# Reading an antibody interface on a Streptomyces DUF2004 protein

The target is a DUF2004 domain-containing protein from Streptomyces, possibly just one domain of it. The binder, an antibody Fv, meets a site made of helices, a loop mixing acidic and hydrophobic residues, and the final strand.

Target sequence: MLLLGTGDRVQARRLLPRLRRAVEDSAVLQQRAVEAVVHRFSTAPPTEEELTQSHADLLLDTVVVDDEREVVLHLNDSCGEHIMDGYWPAVRFDAQNQVADVTIET

Starting antibody: VH: QVQLQQPGAELVRPGASVKLSCKASGYTSTNNFMNWFKQRPDQGLEWIGRIRTDDGTTHYNQKFKDKAILTVDRSSSTAYMQLSSLTSEDSAVYYCTRDEFDGGDIIGFKYWGQGTSVTVSS VL: DVVMTQTPLSLPVSLGDQASISCRSSQTFKHPLRLLFFHWYLQKPGQSPKLLIYKASERASGVPDRFSGSGSGTDFTLKISRVEAEDLGVYFCSQEFRLPITFGGGTKLEIK

Modelled complex:
């Protein structure tokens, strides 16, 4: 799903270029998002098995643009083993597509 | 300094209903879940359910779906649990507590009410 | 439901002893996101539960460093290096990654 974080038509047009760029870069952003989640929450450097399993379990659900520079990817476990009930990881990227924040959302 | 205030005790008759309150103060966010637990003497804690205080979304333990109704009054920052058709099995201490988050970490239940002791007298 | 099984049910100690409490989960916490949802609590008589450990090993604010949590997968341990009188009560492990949220049955830490 692709979302603009505004109901205003003028603001929506200002946000569209960032959304388009995020869609074009979605494979890289998804890979970085999954790895950021694993790195943020692992108690030690992640193993190759943890990374491989997380890429299978965490799939891109929603791309949200609420700022001209930043984008948020929401991940979901819709195709893998259900990891947790009622919580979703979210990864915010800066204008250079680098991870700016990792959160758990409800 | 978050506080959760519960009345200390309720004495009720079998077959009646009771509505327990949990008043939150000192918290600035309204999008957390208020959870309710049952604890009988010398026993563990049973999760009854939770309500999201901003929109009223509820999740119930299947064991309690016909026993408990969770509501919230956002204007007073008070969550409620109504227990119906009371029996001696409902005599317990009932706690309210909230999930807490810090920097993306899930802290767990940091703030607990003092608990309400419900006694169902036959 | 995720079953959390604690051992022992009762742990008599002398003050100053080391104490060790085990918790076994019927479902694994191997995934990094699931570990976020493992906690330890202490409940003293007449009081509400108090959070001790979150993320299986992180001490909550104000918890003394004589408390330590460890474990992964299905097996978790809480250790108290030197038991003090204020540590007496019932210890619970818990999981929150699955609804219903479940607690272990408790371990009573008491004086010999």
């Amino acid at each position: 799903m692709l979302l603009l974080g505004t109901g205003d038509r003028v603001q929506a047009r200002r946000l569209l270029p960032r959304l388009r760029r995020a869609v074009e870069d979605s494979a890289v952003l998804q890979q970085r998002a999954v790895e950021a989640v694993v790195h943020r929450f692992s108690t030690a450097p992640p193993t190759e098995e943890e990374l491989t399993q997380s890429h299978a379990d965490l799939l891109l659900d929603t791309v949200v643009v609420d700022d001209e520079r930043e984008v948020v990817l929401h991940l979901n476990d819709s195709c893998g083993e259900h990891i947790m009930d009622g919580y979703w990881p979210a990864v915010r990227f800066d204008a250079q597509n680098q991870v700016a924040d990792v959160t758990i959302e409800t | 300094q978050v506080q959760l205030q519960q009345p200390g005790a309720e004495l009720v008759r079998p077959g009646a209903s009771v509505k327990l309150s949990c008043k939150a103060s000192g918290y600035t966010s309204t999008n957390n879940f208020m959870n309710w637990f049952k604890q009988r003497p010398d026993q563990g804690l049973e999760w009854i359910g939770r309500i999201r205080t901003d929109d009223g979304t509820t999740h119930y333990n299947q064991k309690f779906k016909d026993k408990a109704i969770l509501t919230v009054d956002r204007s007073s920052s008070t969550a409620y649990m109504q227990l119906s058709s009371l029996t001696s099995e409902d005599s317990a201490v009932y706690y309210c507590t909230r999930d807490e988050f810090d920097g993306g970490d899930i802290i767990g239940f940091k703030y607990w009410g003092q608990g309400t002791s419900v006694t169902v007298s036959s | 439901d995720v079953v959390m099984t604690q051992t022992p049910l009762s742990l008599p100690v002398s003050l100053g002893d080391q104490a060790s409490i085990s918790c076994r989960s019927s479902q694994t916490f191997k995934h990094p996101l699931r570990l976020l949802f493992f906690h330890w609590y202490l409940q003293k008589p007449g009081q509400s539960p108090k959070l001790l450990i979150y993320k299986a090993s992180e001490r909550a604010s104000g918890v003394p460093d004589r408390f330590s949590g460890s474990g992964s997968g299905t097996d978790f341990t809480l250790k108290i290096s030197r038991v003090e009188a204020e540590d007496l009560g019932v210890y619970f492990c818990s999981q929150e990654f699955r609804l219903p949220i479940t607690f272990g049955g408790g371990t009573k830490l008491e004086i010999k």

Numbering is sequential along each chain, not by an antibody scheme. Binder residues are labelled heavy-chain or light-chain, and all others are the target's. Both the structures and the outcomes judged from their interfaces are computed, not measured. Each candidate is built on and compared with the reference, the best design so far.

## Light-chain Pro32Phe

Q: Light-chain Pro32, in CDR-L1, rests against target Phe41. Can you tell whether Pro32Phe damages the interface?

A: No, it is predicted to benefit binding, and this candidate becomes the reference. The phenylalanine keeps the Phe41 contact and adds Val37, Val38 and Ser42. Its larger ring probably covers hydrophobic helix surface that proline leaves exposed.

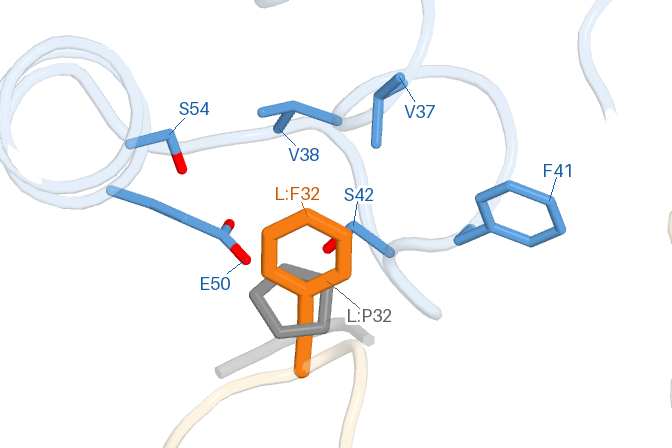
Light-chain Pro32Phe, old side chain gray and new orange, with target Val37, Val38, Phe41 and Ser42 in blue. The close-ups each come from a single predicted structure, whose polar contacts are dashed; the text follows the consensus of the predictions, so the two can differ.

## Heavy-chain Asp99His/Asp105Glu, light-chain Phe32Pro

Q: In CDR-H3, heavy-chain Asp99 grazes target Tyr87 and heavy-chain Asp105 forms a salt bridge with Arg40. Light-chain Phe32 covers the helix patch. Do these swaps leave affinity intact?

A: No, predicted affinity drops sharply, and the reference stays. The histidine packs against and hydrogen-bonds to Tyr87, and the glutamate keeps the salt bridge, but the proline only skims Val38 and Phe41. Uncovering the patch likely contributes, though the heavy-chain swaps may share the blame.

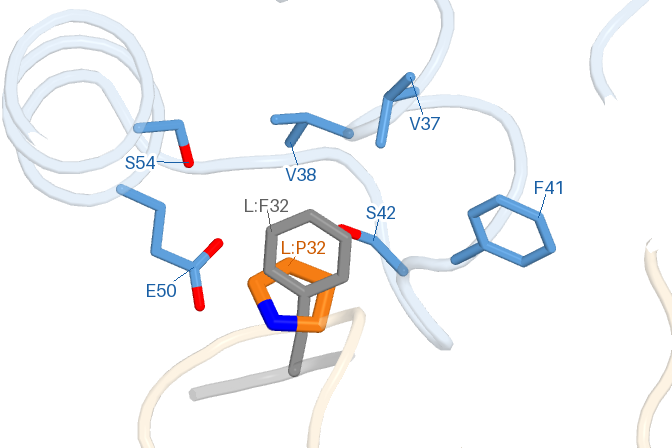
Light-chain Phe32Pro beside target Val37, Val38, Phe41 and Ser42.

## Light-chain Leu33Phe

Q: Light-chain Leu33, in CDR-L1, nestles among target Phe41, Leu58 and Met84. Would the antibody bind better or worse after Leu33Phe?

A: Worse, by the prediction, so leucine stays. The ring reaches Val37, Ile83 and Pro89 but leaves Phe41, while other light-chain residues lose contacts with Ile83, Met84 and Ile104. The extra bulk seems to unsettle its neighbours.

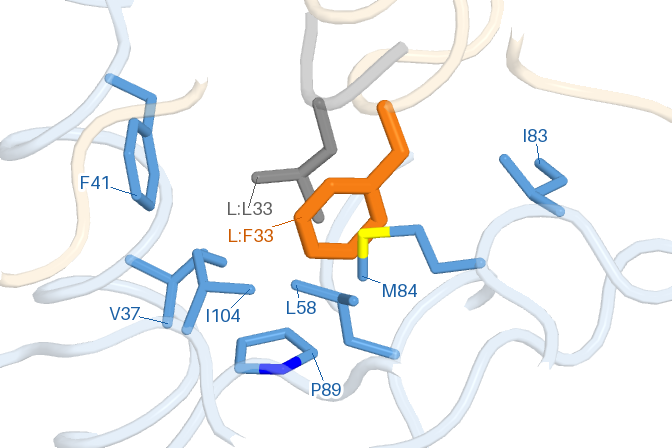
Light-chain Leu33Phe among target Val37, Phe41, Leu58, Ile83, Met84 and Pro89.

## Light-chain Leu36Met

Q: Further along CDR-L1, light-chain Leu36 lies against target Phe41 and Ile104. Does Leu36Met damage the interface?

A: Yes, modelled binding suffers, and the swap is dropped. Methionine touches the same residues, and Tyr87 even gains partners elsewhere, so the contacts do not explain the loss.

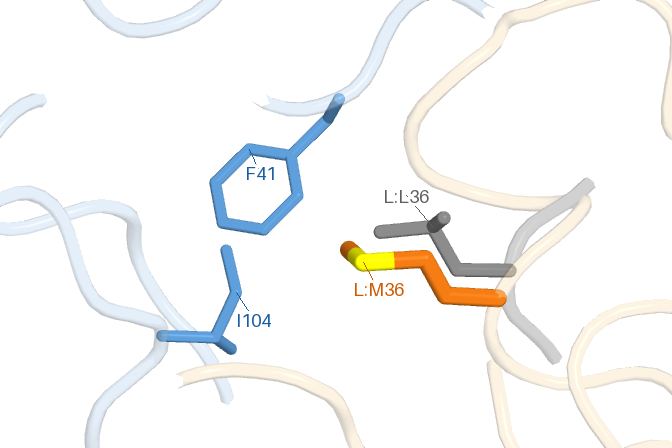
Light-chain Leu36Met against target Phe41 and Ile104.

## Light-chain Phe97Ile

Q: Light-chain Phe97, in CDR-L3, leans on target Met84 and shares a backbone hydrogen bond with Asp85. Does Phe97Ile leave affinity intact?

A: No, computed affinity falls steeply, so phenylalanine stays. The complex is too uncertain to read contacts from. Perhaps the ring supports the loop in a way that smaller, beta-branched isoleucine cannot.

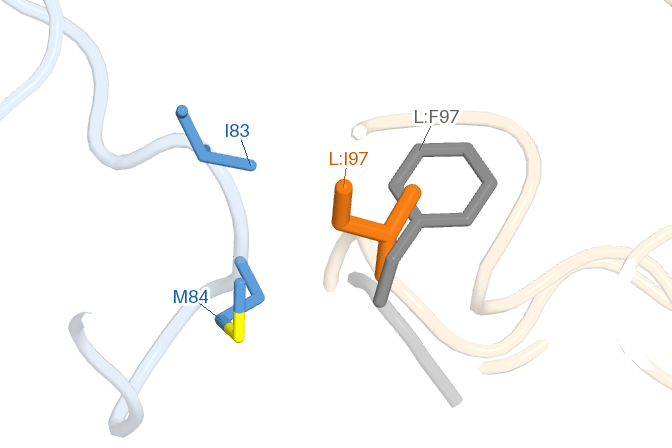
Light-chain Phe97Ile near target Ile83 and Met84.

## Heavy-chain Asp105Tyr

Q: Heavy-chain Asp105 pairs its negative charge with target Arg40. Would binding be better or worse after Asp105Tyr?

A: Neither, it is expected to be similar, and the reference stands. Tyrosine gives up the salt bridge and packs against Arg40 and Phe41, while heavy-chain Gly104 gains a backbone hydrogen bond with target Ile104. The charge pair appears replaceable.

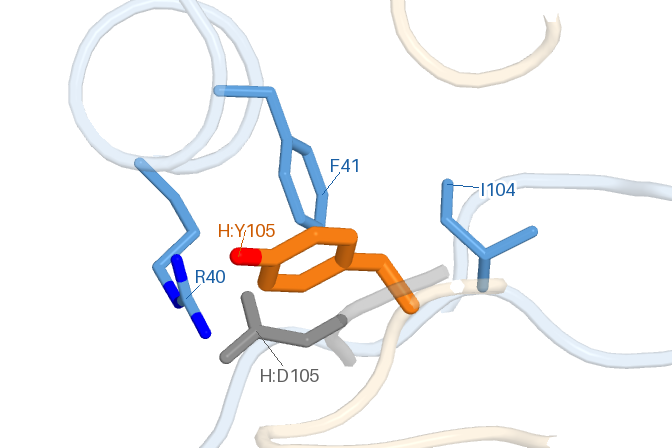
Heavy-chain Asp105Tyr beside target Arg40, Phe41 and Ile104.

## Heavy-chain Arg50Trp, light-chain Phe37Val

Q: Heavy-chain Arg50, in CDR-H2, hydrogen-bonds to target Tyr87, and light-chain Phe37, in CDR-L1, presses on Met84 and Tyr87. Would you say these swaps harm the interface?

A: Yes, predicted binding suffers badly, and neither is kept. No reliable binding arrangement emerges. Tryptophan may crowd the space around Tyr87, or valine may leave a hollow, but their effects cannot be separated.

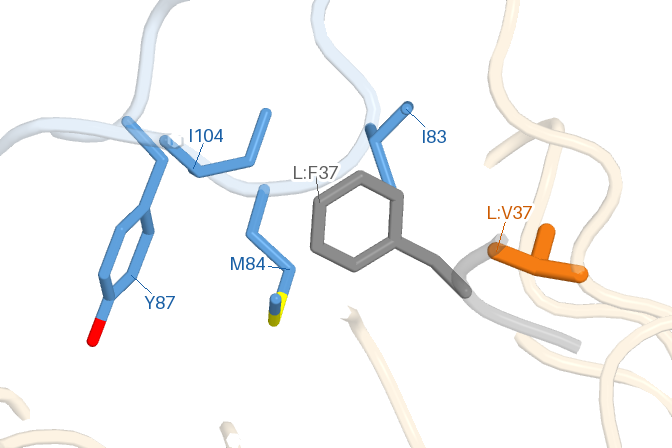
Light-chain Phe37Val near target Ile83, Met84, Tyr87 and Ile104.

## Light-chain Arg34Gln/Leu99Thr

Q: Light-chain Arg34, in CDR-L1, forms a salt bridge with target Glu81 and hydrogen-bonds to the backbone of His82 and Ile83. Light-chain Leu99, in CDR-L3, bonds to Asp85 through its own backbone. Is affinity unchanged after Arg34Gln/Leu99Thr?

A: No, predicted affinity actually increases, and this becomes the reference. Glutamine retains only the Ile83 bond and packing, while threonine adds another hydrogen bond to Asp85. Heavy-chain Arg50 also picks up the Asp85 backbone. A hydroxyl plausibly suits this acidic spot, although neither swap can take the credit alone.

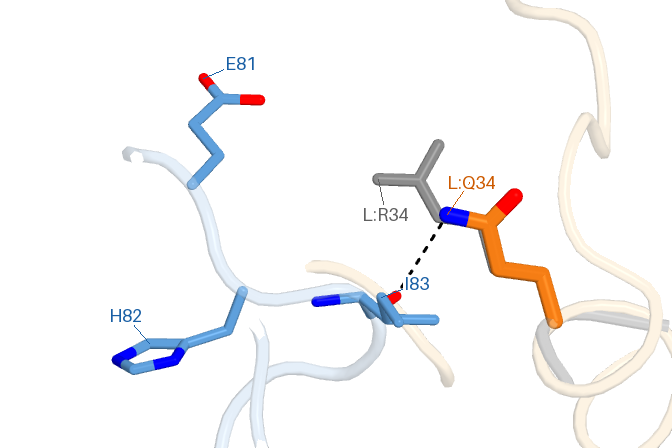
Light-chain Arg34Gln beside target Glu81, His82 and Ile83.

## Heavy-chain Asn32Asp/Arg52His/Asp105Thr

Q: Heavy-chain Asn32, in CDR-H1, has no lasting target contact. Heavy-chain Arg52, in CDR-H2, brushes Trp88 and Thr106, and heavy-chain Asp105 pairs with Arg40. Would the antibody bind better or worse after these swaps?

A: Better, as computed, and all three enter the reference. Histidine hydrogen-bonds to Thr106, which the new aspartate just reaches, while threonine lightly touches Arg40, Phe41 and Ile104. Compact histidine may fit the end of the target chain better, but its contribution is not isolated.

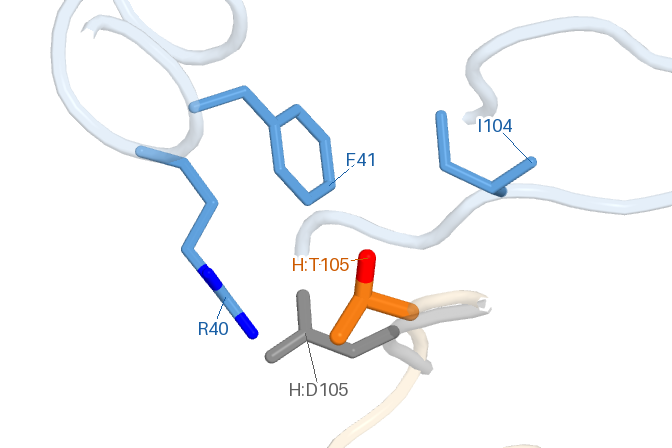
Heavy-chain Asp105Thr beside target Arg40, Phe41 and Ile104.

## Heavy-chain Arg50Leu/Thr105Asn, light-chain Arg98Tyr

Q: Heavy-chain Arg50 bonds to the target's Asp85 backbone, and heavy-chain Thr105 makes only glancing contacts. Light-chain Arg98, in CDR-L3, forms salt bridges with Glu81 and Asp85 and bonds to the His82 backbone. Do these swaps damage the interface?

A: Yes, modelled binding is far weaker, and the reference stays. The antibody cannot be placed with confidence. Removing two positive charges beside an acidic loop is a plausible cause.

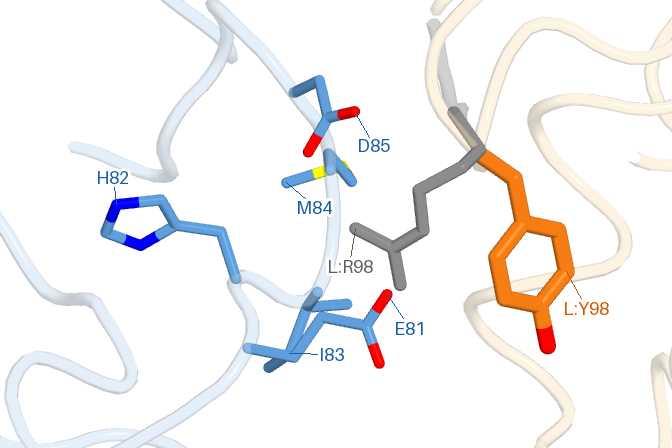
Light-chain Arg98Tyr laid onto the earlier design's pose, near target Glu81, His82 and Asp85.

## Heavy-chain Arg50Asn/Asp99Trp, light-chain Phe32Met

Q: Heavy-chain Arg50 holds the target's Asp85 backbone, heavy-chain Asp99 hydrogen-bonds to Tyr87, and light-chain Phe32 covers the helix patch and Glu50. Does this combination leave affinity intact?

A: No, predicted affinity plunges, and the candidate is set aside. Without a trustworthy structure, we can only guess at lost hydrogen bonds, crowding by tryptophan or poorer helix coverage.

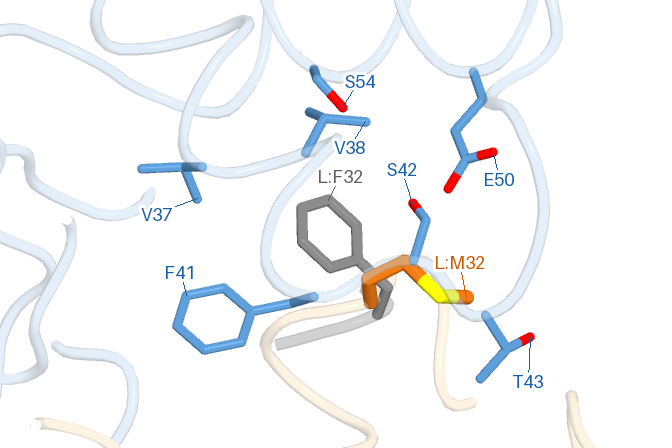
Light-chain Phe32Met near target Val37, Val38, Phe41, Ser42 and Glu50.

## Heavy-chain His52Arg/Gly103Asp, light-chain Phe32Pro

Q: Heavy-chain His52 bonds to target Thr106, the backbone of heavy-chain Gly103 in CDR-H3 bonds to Arg40, and light-chain Phe32 sits on the helix patch. Would the antibody bind more or less tightly after these swaps?

A: Less tightly, by the prediction, so none is kept. Aspartate adds a salt bridge to Arg40, but arginine loses the Thr106 bond and proline merely grazes Phe41 and Ser42. The new charge pair apparently cannot offset the two reversions.

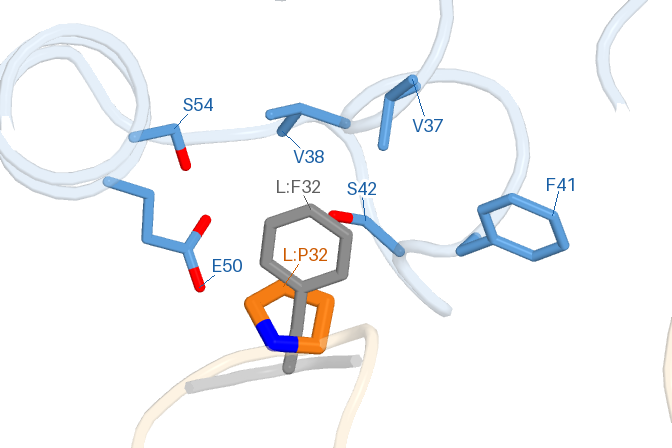
Light-chain Phe32Pro facing target Val37, Val38, Phe41, Ser42 and Glu50.

## Heavy-chain Phe33Lys/Asp99Gly/Phe101Trp

Q: Heavy-chain Phe33, in CDR-H1, lies across target Gly86, Tyr87 and Thr106. From CDR-H3, heavy-chain Asp99 bonds to Tyr87 and heavy-chain Phe101 packs against it. Can you tell whether these swaps hurt the interface?

A: Yes, binding is predicted to suffer, and the reference stands. Lysine scarcely reaches Thr106, glycine makes no stable contact, and tryptophan only brushes Ile104. Hydrogen bonds to Asp85 and Thr106 vanish elsewhere too. Dismantling the cradle around Tyr87 probably loosens this side of the interface.

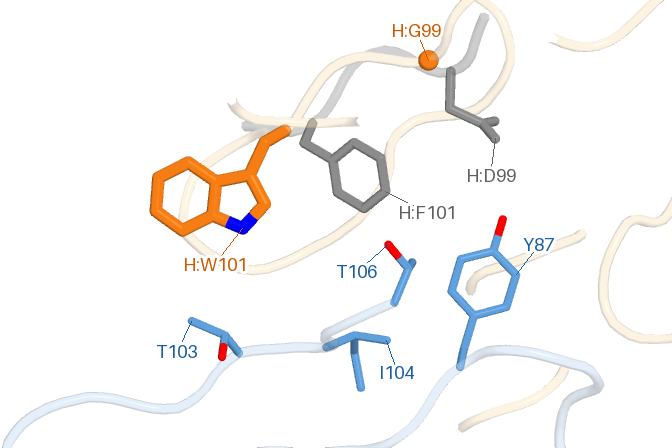
Heavy-chain Asp99Gly/Phe101Trp near target Tyr87, Thr103, Ile104 and Thr106.

## Heavy-chain Gly104Tyr

Q: Heavy-chain Gly104, in CDR-H3, pairs backbone to backbone with target Ile104. Does Gly104Tyr preserve affinity?

A: No, computed affinity drops, so glycine stays. The tyrosine hydrogen-bonds to Arg40 and Asp101 and packs against Asp101 and Thr103. However, heavy-chain Gly103 switches from Arg40 to Ile104, and the light chain loses contacts with Ile104 and Tyr87. Making room for a ring seems to shift the loop at a cost.

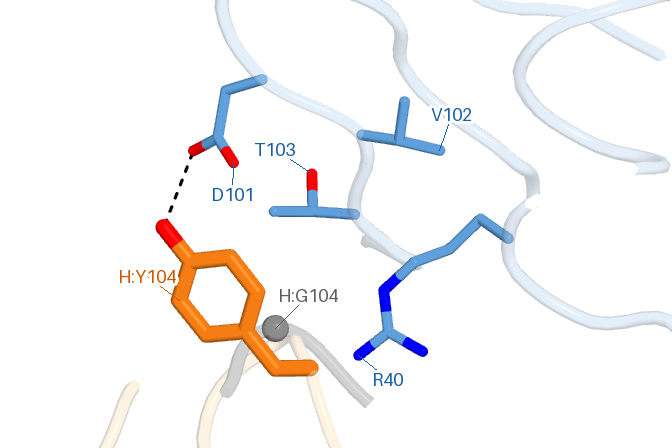
Heavy-chain Gly104Tyr beside target Arg40, Asp101, Val102 and Thr103.

## Heavy-chain Phe33Trp, light-chain Lys55Ser

Q: Heavy-chain Phe33 covers target Gly86, Tyr87 and Thr106, while light-chain Lys55, in CDR-L2, skims Phe41, Ser42 and Thr43. Would the antibody bind better or worse after this pair of swaps?

A: Neither, predicted binding is similar, and the reference is unchanged. Tryptophan keeps the packing and adds a hydrogen bond to the Gly86 backbone, while serine falls out of steady contact. Either aromatic ring seems to fit, unless the two swaps offset each other.

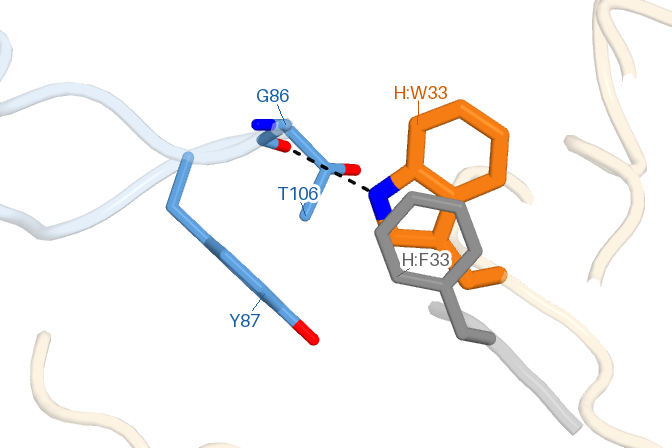
Heavy-chain Phe33Trp against target Gly86, Tyr87 and Thr106.

## Heavy-chain Asn31Lys

Q: Heavy-chain Asn31, in CDR-H1, hydrogen-bonds through its backbone to target Thr106. Does Asn31Lys damage the interface?

A: No, binding is expected to hold, though without a gain the swap is not kept. Lysine makes the same backbone bond, which likely explains why the side chain matters little.

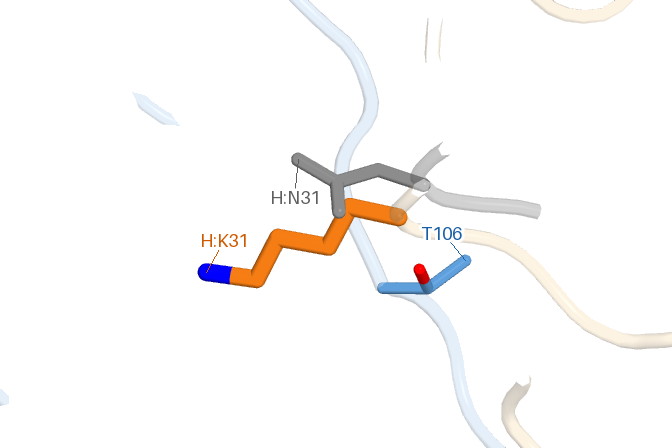
Heavy-chain Asn31Lys beside target Thr106.

## Heavy-chain Asn31Lys, light-chain Arg98Lys

Q: Heavy-chain Asn31 bonds to target Thr106, and light-chain Arg98 engages Glu81, His82 and Asp85. Does lysine at both positions leave affinity intact?

A: Yes, predicted affinity is about the same, and the reference stays. The Thr106 bond survives, but light-chain Lys98 only grazes Asp85, while light-chain Leu33 gains packing against Ile83. Positive charge near this loop may matter more than particular salt bridges.

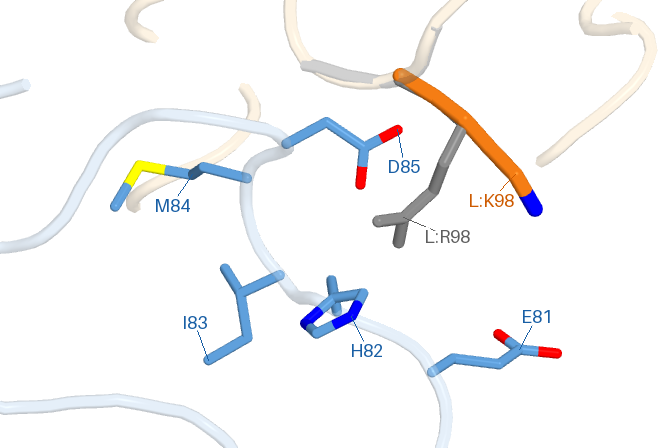
Light-chain Arg98Lys near target Glu81, His82 and Asp85.

## The resulting design

The best design carries heavy-chain Asn32Asp/Arg52His/Asp105Thr and light-chain Pro32Phe/Arg34Gln/Leu99Thr. It is predicted to bind far better than the start, with moderate confidence in the modelled interface.

Final antibody: VH: QVQLQQPGAELVRPGASVKLSCKASGYTSTNDFMNWFKQRPDQGLEWIGRIHTDDGTTHYNQKFKDKAILTVDRSSSTAYMQLSSLTSEDSAVYYCTRDEFDGGTIIGFKYWGQGTSVTVSS VL: DVVMTQTPLSLPVSLGDQASISCRSSQTFKHFLQLLFFHWYLQKPGQSPKLLIYKASERASGVPDRFSGSGSGTDFTLKISRVEAEDLGVYFCSQEFRTPITFGGGTKLEIK

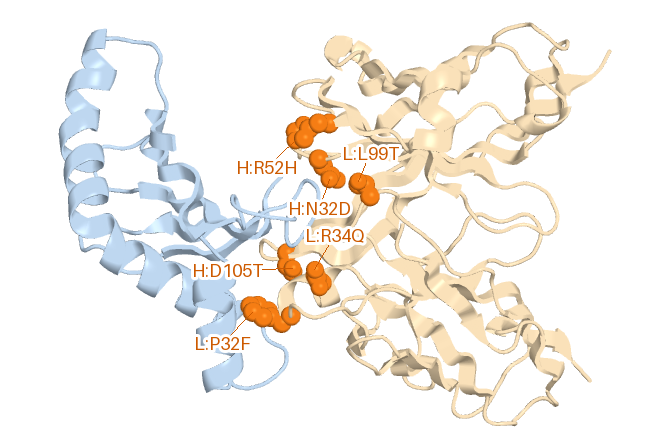
The whole final complex, target pale blue and binder pale orange, with side chains that differ from the start as orange spheres.

## What this target wants from a binder

On the hydrophobic surface around target Phe41, the predictions favor phenylalanine at light-chain 32, the only gain traced to a single swap. They prefer leucine to phenylalanine at light-chain 33 and to methionine at light-chain 36.

Along the loop from Glu81 to Asp85, they favor light-chain Gln34 and Thr99 together, a ring at light-chain 97 and probably a positive charge at light-chain 98. Heavy-chain Arg50 looks worth keeping: every candidate replacing it fares far worse, though each carries other swaps.

Around Tyr87 and Thr106, combined swaps suggest keeping an aromatic ring at heavy-chain 33, phenylalanine at heavy-chain 101 and light-chain 37, and hydrogen bonds from heavy-chain Asp99 and His52. Heavy-chain 31 and 105 appear more tolerant.

The predictions argue against returning proline to light-chain 32, putting bulk in place of heavy-chain Gly104, or stripping Tyr87 of its partners. They also give little reason to chase salt bridges to Arg40, since one can be lost without penalty and another is gained in a candidate that fares worse.